# Mutating a minibinder against a STAS domain protein

The target is a STAS domain-containing protein from Streptomycetaceae, possibly just one domain of it: MGTGDTDLATGSAADAGVRIAVAAAFDGALVCTVEGDLDLDGARAVRPDLEAALDAAATDLCVDLSGVGFCDSSGLNLLLRLRTRAQARGVRLVLSSLPPQMRRLLDMTGADTVFAVLGSAAEFRAGGSGRRP

The starting binder is: SLLSKYFKIADKDIQIKLGKNNLILKVIDDEVRIYRQPKGYYMKNPRLIKEGNRYTAIVDAYDASDPDGKPLDSLRFVFEVDN

Here is the predicted structure of the unmutated complex.
Amino acid sequence: MGTGDTDLATGSAADAGVRIAVAAAFDGALVCTVEGDLDLDGARAVRPDLEAALDAAATDLCVDLSGVGFCDSSGLNLLLRLRTRAQARGVRLVLSSLPPQMRRLLDMTGADTVFAVLGSAAEFRAGGSGRRP
Amino acid sequence: SLLSKYFKIADKDIQIKLGKNNLILKVIDDEVRIYRQPKGYYMKNPRLIKEGNRYTAIVDAYDASDPDGKPLDSLRFVFEVDN
């Protein structure tokens, strides 16, 4: 697969086999698409890019997880850290397109109650079109 | 530091407490034990893999209504310890 935005490959995240792409969604909002595995090495490698995407969002960041093949506690912890950072910055964090393995991880750990989740990045874009102050 | 808000790792304990119906695992004497089952699931076969300072605690998840059936997934909790 690996069909996200073509210029995803960057420094350390690409070396660990994890890639992100950032695209505008609506005024002040970004979508960050993640591709690869969010295990210990992948989560560690992608963290700076993911935090940079959050820091660039003025109001909302959607993390599109459709390209994630595997996620363990390291990936979950990364998302929880991102949530804490989003709260501190007043940015709404949304997860979208959770793969079945990730949905099970969130459900089994109880983390499903702490994240806003949408079915897709398209749903995120449609929900914010022209309406964010 | 942020890890300690969501995952508690002490000398001999890993506790995973997120929201409601939390799974609680503990590592005691290099063994993983299940102390609290999450709602809707039944966790079995706790085990620990040590690779240097990297520890992986693993449990197999079953549907609570069919605990002798096919496993649904395995949960992996990876952490590193100094010393």
């Amino acid at each position: 697969m690996g069909t996200g935005d073509t210029d995803l490959a960057t420094g350390s995240a690409a070396d660990a086999g994890v890639r992100i792409a950032v695209a505008a969604a609506f005024d002040g909002a970004l979508v960050c698409t993640v591709e690869g595995d969010l295990d210990l090495d992948g989560a560690r490698a992608v963290r700076p890019d993911l935090e940079a995407a959050l820091d660039a969002a003025a109001t909302d960041l959607c993390v599109d997880l459709s390209g994630v093949g595997f996620c363990d506690s390291s990936g979950l912890n990364l998302l929880l850290r991102l949530r804490t950072r989003a709260q501190a910055r007043g940015v709404r964090l949304v997860l979208s397109s959770l793969p079945p393995q990730m949905r099970r991880l969130l459900d089994m750990t109880g983390a499903d109650t702490v994240f806003a989740v949408l079915g897709s990045a398209a749903e995120f874009r449609a929900g914010g079109s022209g309406r964010r102050p | 530091s942020l890890l300690s808000k969501y995952f508690k790792i002490a000398d001999k304990d890993i506790q995973i407490k997120l929201g409601k119906n939390n799974l609680i695992l503990k590592v005691i004497d290099d063994e993983v034990r299940i102390y609290r089952q999450p709602k809707g699931y039944y966790m079995k076969n706790p085990r620990l893999i040590k690779e240097g300072n990297r520890y992986t605690a693993i449990v197999d998840a079953y549907d609570a209504s069919d605990p002798d059936g096919k496993p649904l997934d395995s949960l992996r909790f990876v952490f590193e310890v100094d010393n």

All structures and outcomes here are computed, and none has been confirmed by experiment.

1. What do Tyr6→Leu and Asp73→Glu do to the starting binder? They are predicted to be deleterious, and the mutant cannot be placed reliably. Tyr6, in the first helix, lies against target Leu80 and hydrogen-bonds to target Arg83, which leucine's side chain cannot do. Asp73, on strand 6, forms a salt bridge with target Arg104. Glutamate keeps that charge, so the tyrosine is the likelier loss.

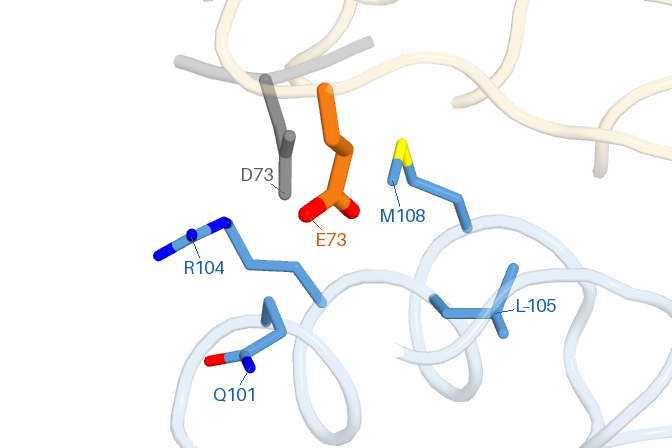
Asp73→Glu near target Gln101 and Arg104, with the old side chain gray, the new one orange and target residues blue. Here and below, any dashes link polar atoms that lie close in one sampled model; the text counts only contacts that most of the models share.

2. How do Asn22→Thr, Met43→Val and Val78→Ile fare together? The mutant ranks far better and becomes the parent. Asn22, in a loop, only grazed target Thr109, whereas threonine rests against it and Gly110. Its neighbor Leu23 gains a backbone hydrogen bond to target Met108, and binder Tyr41 and Leu72 reach target Arg104. Val43 still just brushes Met108, while Ile78 keeps its backbone bond to target Ser73 but leaves target Leu40. A better-seated loop may outweigh the losses, which include Tyr6's hydrogen bond, but no mutation is isolated.

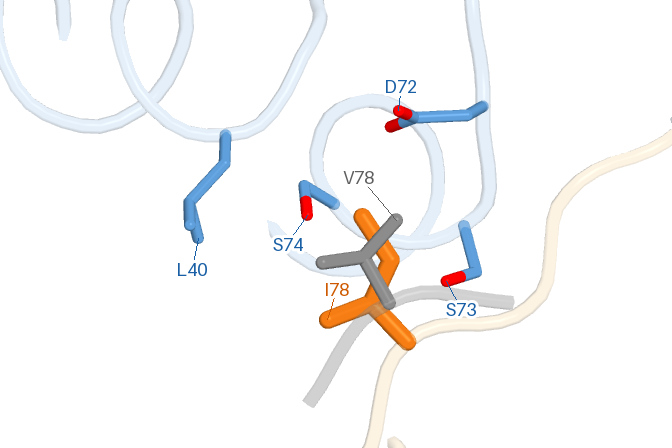
Val78→Ile beside target Leu40 and Ser73.

3. What follows from Leu18→Phe, Leu23→Tyr and Phe77→Leu? This ranks far worse, with no dependable binding mode. In the parent, Leu18 touches target Thr109, Leu23 bonds to the Met108 backbone, and Phe77 covers target Ser73, Leu105 and Thr109. New rings could crowd the loop, while leucine may underfill the space at binder position 77.

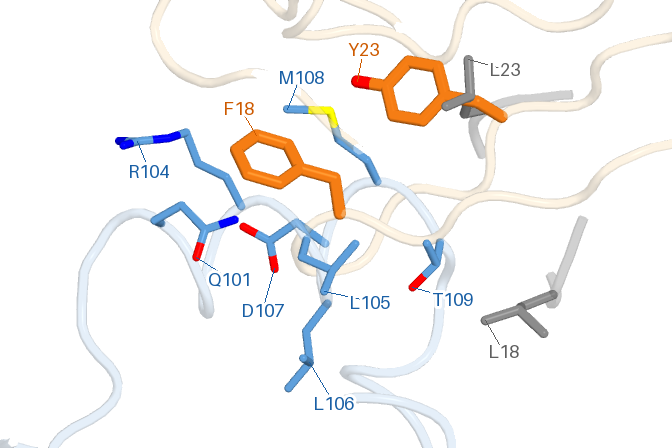
Leu18→Phe and Leu23→Tyr laid onto the parent's pose, near target Met108 and Thr109.

4. What about Leu3→Phe, Asp73→Asn and Phe77→Trp? They are predicted to be strongly deleterious, leaving the docking uncertain. Leu3 hardly reaches target Asn77, so the other mutations are likelier causes. Asparagine lacks the charge that pairs with target Arg104, and tryptophan may be too large for Phe77's site.

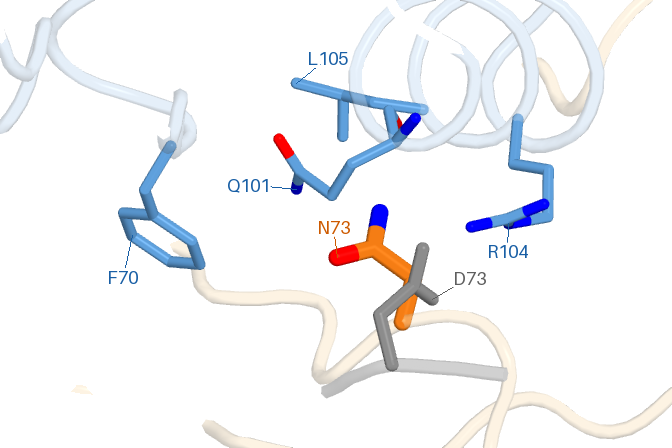
Asp73→Asn laid onto the parent's pose, near target Gln101 and Arg104.

5. How does the parent respond to Leu18→Glu, Pro38→Val and Ile78→Val? It ranks far worse and has no trustworthy placement. Glutamate puts a charge where leucine met target Thr109, and valine replaces a rigid loop proline lying against target Met108. Val78 already made the Ser73 backbone bond in the starting design, so that reversion seems the least likely cause.

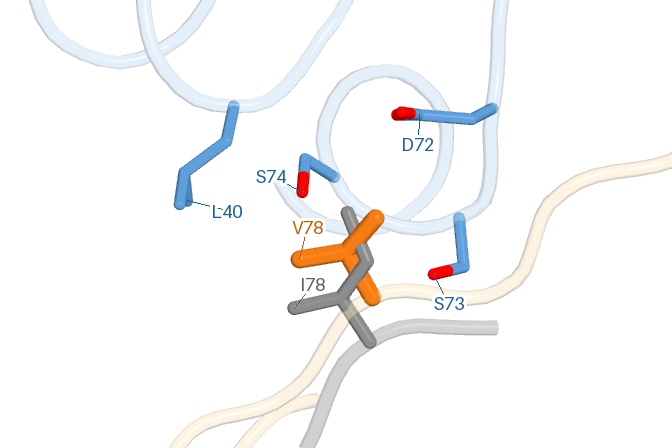
Ile78→Val beside target Leu40 and Ser73.

6. What is the effect of Leu2→Gln with Tyr41→Glu? The pair is predicted to be highly deleterious, and no clear complex emerges. Leu2 touches target Arg81. Tyr41, on strand 3, lies against target Arg104 and Met108 and hydrogen-bonds to target Asp107. Glutamate removes the ring and could repel that aspartate.

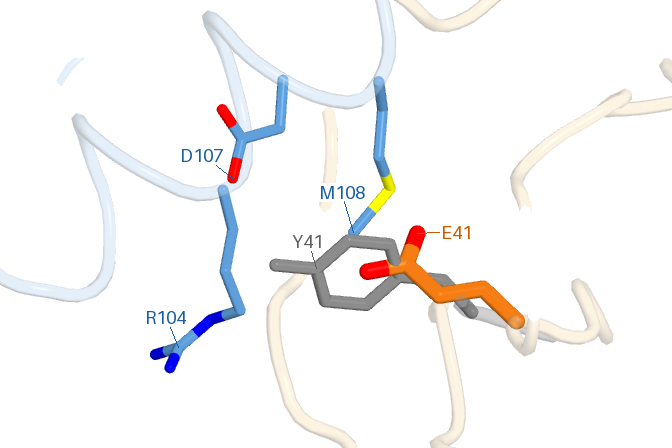
Tyr41→Glu laid onto the parent's pose, near target Arg104, Asp107 and Met108.

7. Where does Leu2→Tyr with Asp73→Glu rank? It is predicted to be neutral, and the parent stays. Tyr2 gives up the contact with target Arg81, and binder Tyr6 and Leu75 slip off target Leu80 and Leu105, respectively. Glu73 preserves the salt bridge to Arg104, suggesting that either acid can serve here.

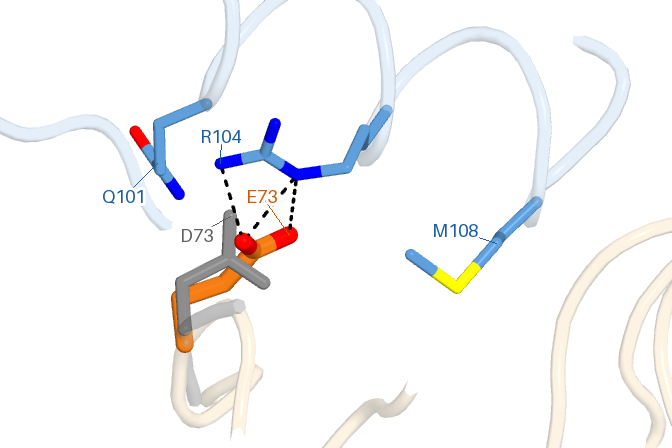
Asp73→Glu beside target Gln101 and Arg104.

8. What happens with Tyr6→Phe, Arg76→Lys and Phe77→Leu? The mutant ranks much worse, its position unresolved. Phenylalanine could plausibly keep Tyr6's contact with target Leu80. Arg76, however, lies along target Phe70, pairs with target Asp72 and bonds backbone to backbone with Ser73. Lysine keeps the charge but lacks arginine's flat guanidinium group, and the ring next door is lost too.

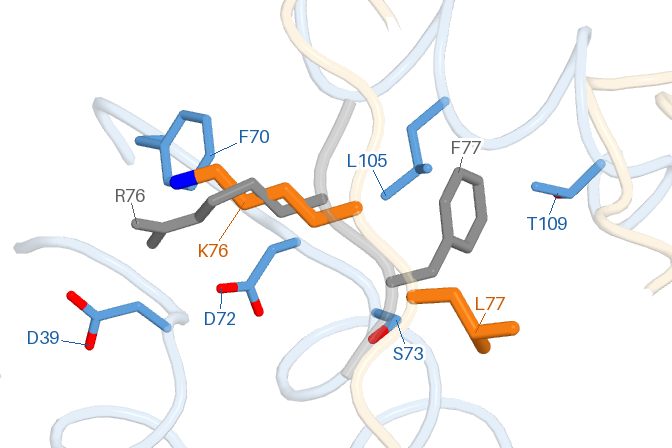
Arg76→Lys and Phe77→Leu laid onto the parent's pose, near target Phe70, Asp72 and Leu105.

9. How do Leu2→Met and Leu23→Glu compare with the parent? They rank worse. Met2 trades target Arg81 for Leu80, and Leu18 picks up target Met108. But Glu23 loses the backbone bond to Met108, binder Thr22 leaves Thr109, and binder Ala61 leaves Met108. A side chain can influence a backbone bond by positioning its loop, which may be Leu23's role.

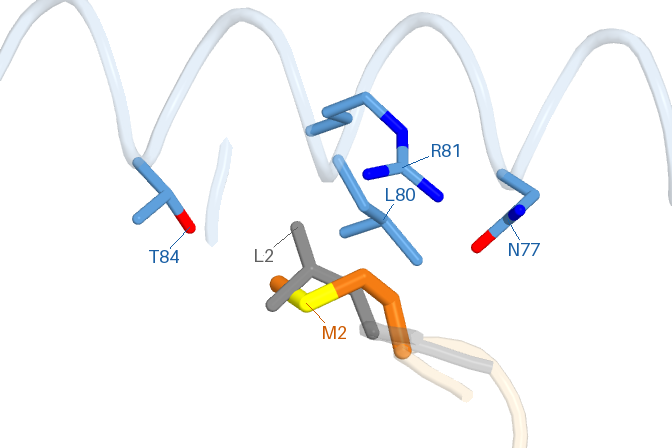
Leu2→Met near target Leu80 and Arg81.

10. What comes of Leu75→Tyr and Phe77→His? The predicted effect is severely deleterious, with no convincing arrangement of the chains. Both strand 6 residues face target Leu105, and Leu75 also meets Met108. A bulky tyrosine and a more polar histidine probably suit this greasy patch poorly.

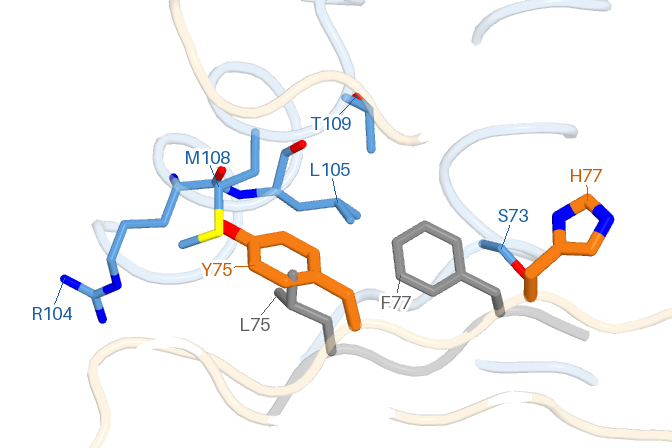
Leu75→Tyr and Phe77→His laid onto the parent's pose, near target Leu105 and Met108.

11. What do Tyr6→Asp, Leu18→Glu and Asp73→Leu do? They rank far worse, and the complex is too uncertain to read. Acids replace side chains that touched target Leu80 and Thr109, while Leu73 cannot form the salt bridge to Arg104. Any of these might contribute.

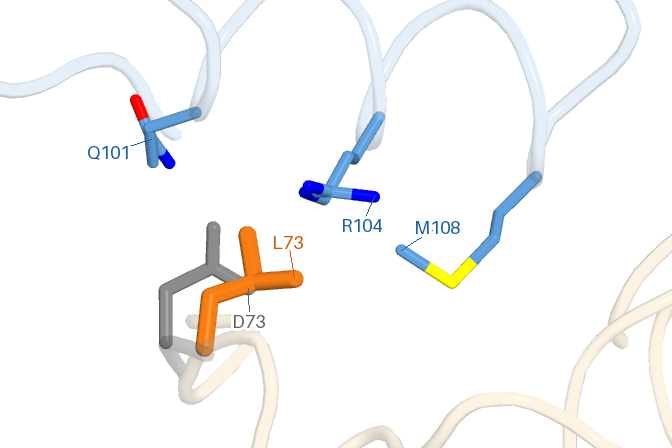
Asp73→Leu near target Gln101 and Arg104.

12. How does the combination of Leu72→Phe, Arg76→Ala and Phe77→Leu perform? It is predicted to be very deleterious and docks unreliably. Leu72 rests on target Arg104, where a ring may fit differently. Alanine can neither pair with target Asp72 nor cover Phe70, and Leu77 again offers less surface than phenylalanine.

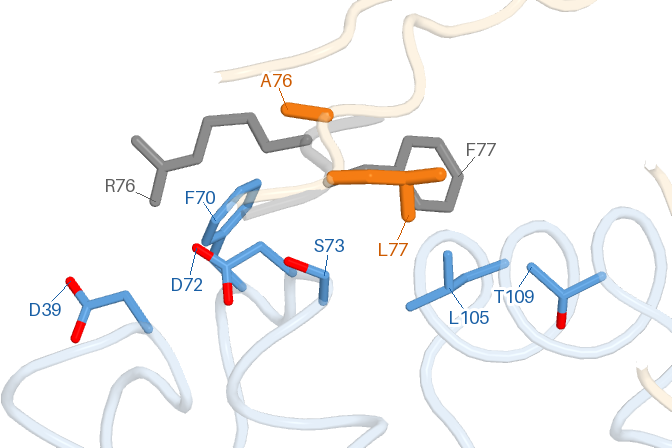
Arg76→Ala and Phe77→Leu near target Phe70, Asp72 and Leu105.

13. And Arg76→His with Phe77→Gln? The ranking is far worse, without a credible binding mode. Histidine is short and mostly uncharged, a poor partner for target Asp72, and glutamine brings a polar amide toward target Leu105. Every Phe77 replacement so far has fared badly, though always alongside other mutations.

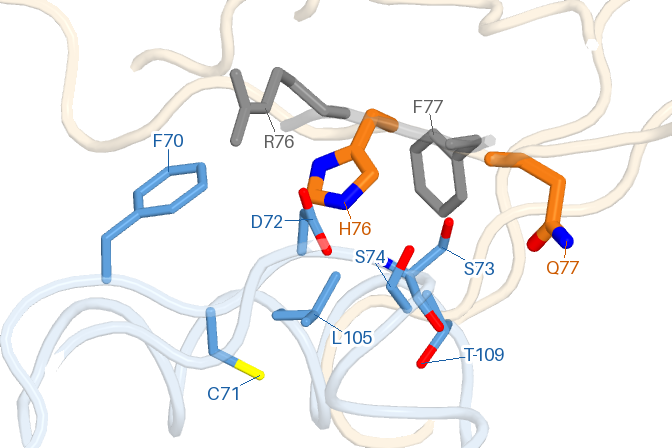
Arg76→His and Phe77→Gln laid onto the parent's pose, near target Phe70, Asp72 and Leu105.

14. What results from Ile14→Met and Ser74→Arg? They are predicted to be beneficial, making this mutant the parent. Neither residue at loop position 14 holds a steady contact, and Arg74 only skims target Phe70, as serine did. Elsewhere, Phe7 gains target Leu76 and Leu75 loses Leu105. These contacts do not explain the gain.

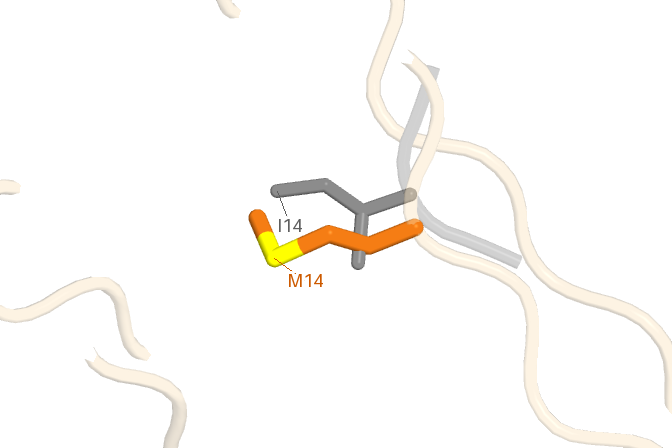
Ile14→Met, with no target residue close enough to draw.

15. How do Pro38→Ile and Leu75→Gly fare? They rank much worse, and the binder's placement becomes doubtful. Both original residues press against target Met108. Glycine removes a side chain and tends to destabilize strands, while isoleucine may reshape the proline's loop.

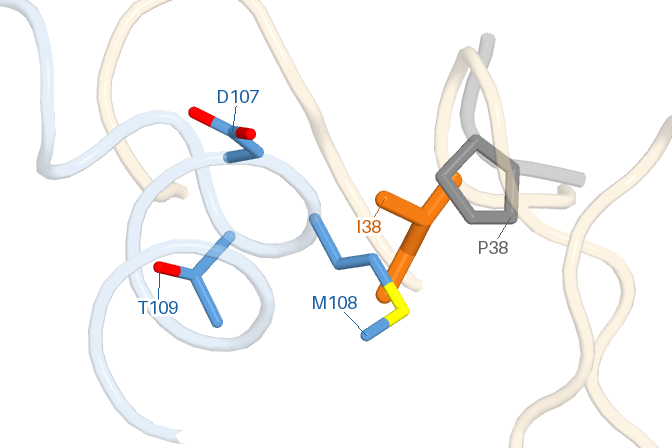
Pro38→Ile laid onto the parent's pose, near target Met108.

16. What do Ser4→Asp, Phe7→Ile and Leu18→Glu bring? The mutant ranks better and becomes the parent. Phe7 had touched target Leu76 and Thr109, and Leu18 target Ala111, but none of the new residues makes a lasting contact. The binder shifts on the target, so the benefit may lie in that repositioning. Leu18→Glu also appeared in mutants 5 and 11, so its effect there either depended on context or was overshadowed by the accompanying mutations.

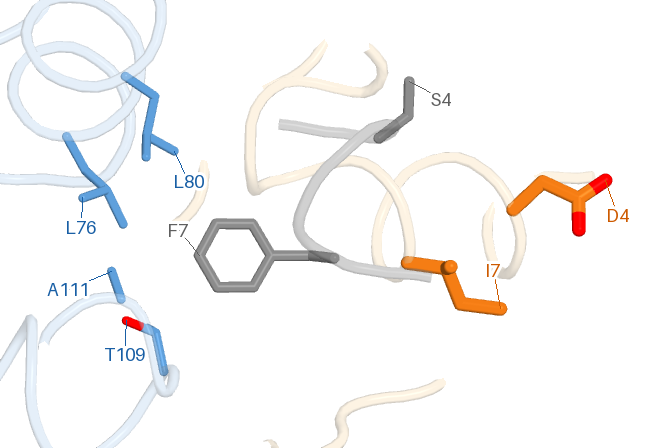
Phe7→Ile and Ser4→Asp, with target Leu76, Leu80, Thr109 and Ala111.

17. What is the effect of Ile9→Val and Arg54→Ile? They are predicted to be neutral, so the parent is kept. The binder shifts again, and loop residue 9 loses its faint contact with target Asn77 and Leu80. On strand 5, Arg54 lay against target Leu40, whereas isoleucine only grazes Leu40 and Arg44. Both positions appear tolerant.

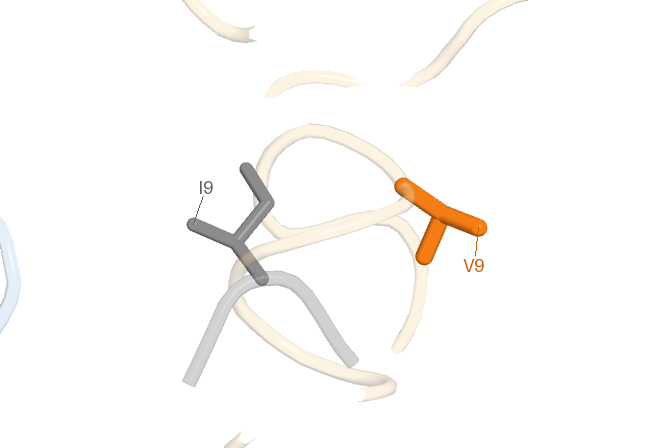
Ile9→Val with the old binder laid onto the new pose and no target residue close enough to draw.

18. Where do Lys20→Gln, Asn21→Asp and Leu75→Val rank? They rank far worse. Neither original loop residue engages the target steadily, and Gln20 merely brushes target Gly110 and Thr113. Val75 still meets Met108, and Leu23 now does too, so lost contacts offer no explanation.

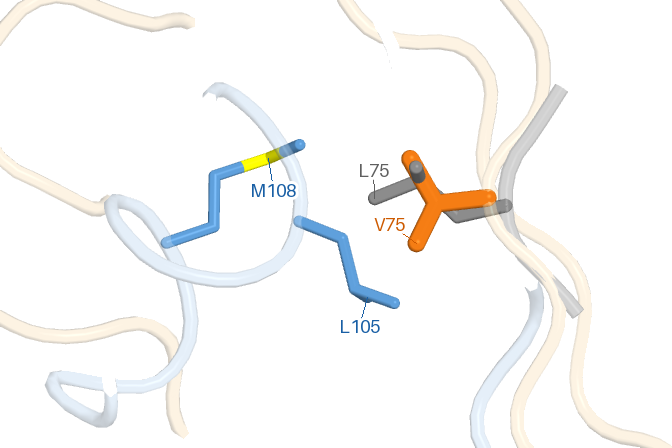
Leu75→Val near target Leu105 and Met108.

19. What about Lys20→Gln and Leu75→Val alone? The pair is also predicted to be strongly deleterious, so the drop does not require Asn21→Asp. Gln20 makes no steady contact, Val75 still touches Met108, and binder Arg54 nears the like-charged target Arg44. Shorter valine may fill the space beside Met108 less well, though a role for losing Lys20 cannot be excluded.

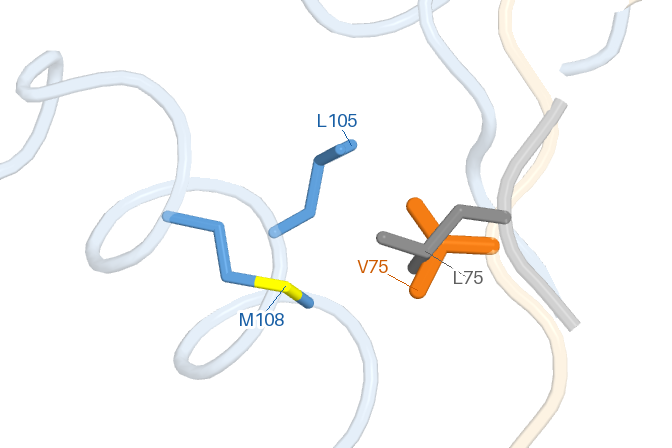
Leu75→Val in this mutant, beside target Leu105 and Met108.

The best design is mutant 16, which carries the mutations of mutants 2 and 14 as well as its own: SLLDKYIKIADKDMQIKEGKNTLILKVIDDEVRIYRQPKGYYVKNPRLIKEGNRYTAIVDAYDASDPDGKPLDRLRFIFEVDN

It ranks far better than the start, and its interface is predicted with confidence. Met14, which had no steady contact when introduced, now lies against target Leu80, Arg83 and Val114.

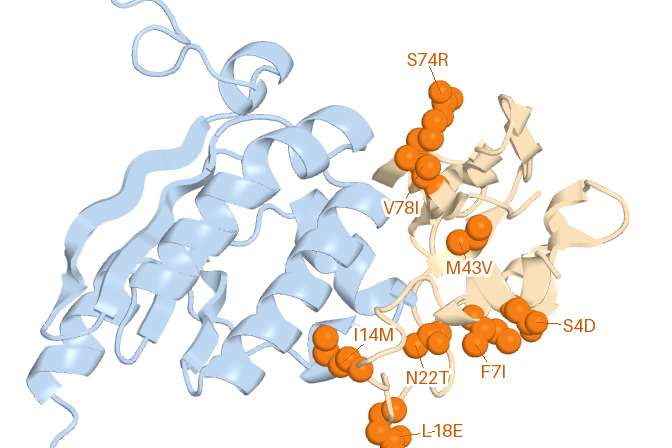
The final complex, with the target pale blue, the binder pale orange and side chains that differ from the start as orange spheres.

What does this target want? Since mutations came in groups, preferences at single positions remain inferences. The predictions favor a strand 6 whose backbone bonds to target Ser73 through binder residues 76 and 78. Along that strand they favor an acid at 73 for target Arg104, leucine at 75 for Met108, arginine at 76 for Phe70 and Asp72, and phenylalanine at 77 for Leu105 and Thr109. Glu80 adds a salt bridge to target Arg44, though it was never varied.

Around target Met108, the predictions favor binder Pro38 and Tyr41, whose hydroxyl can bond to Asp107, together with a Thr22–Leu23 loop that meets Thr109 and the Met108 backbone. They disfavor removing the charges at binder positions 73 and 76, placing acids at 23 or 41, and changing the size or polarity of 75 or 77. Binder positions 2, 7, 9, 18 and 54 appear to leave more freedom.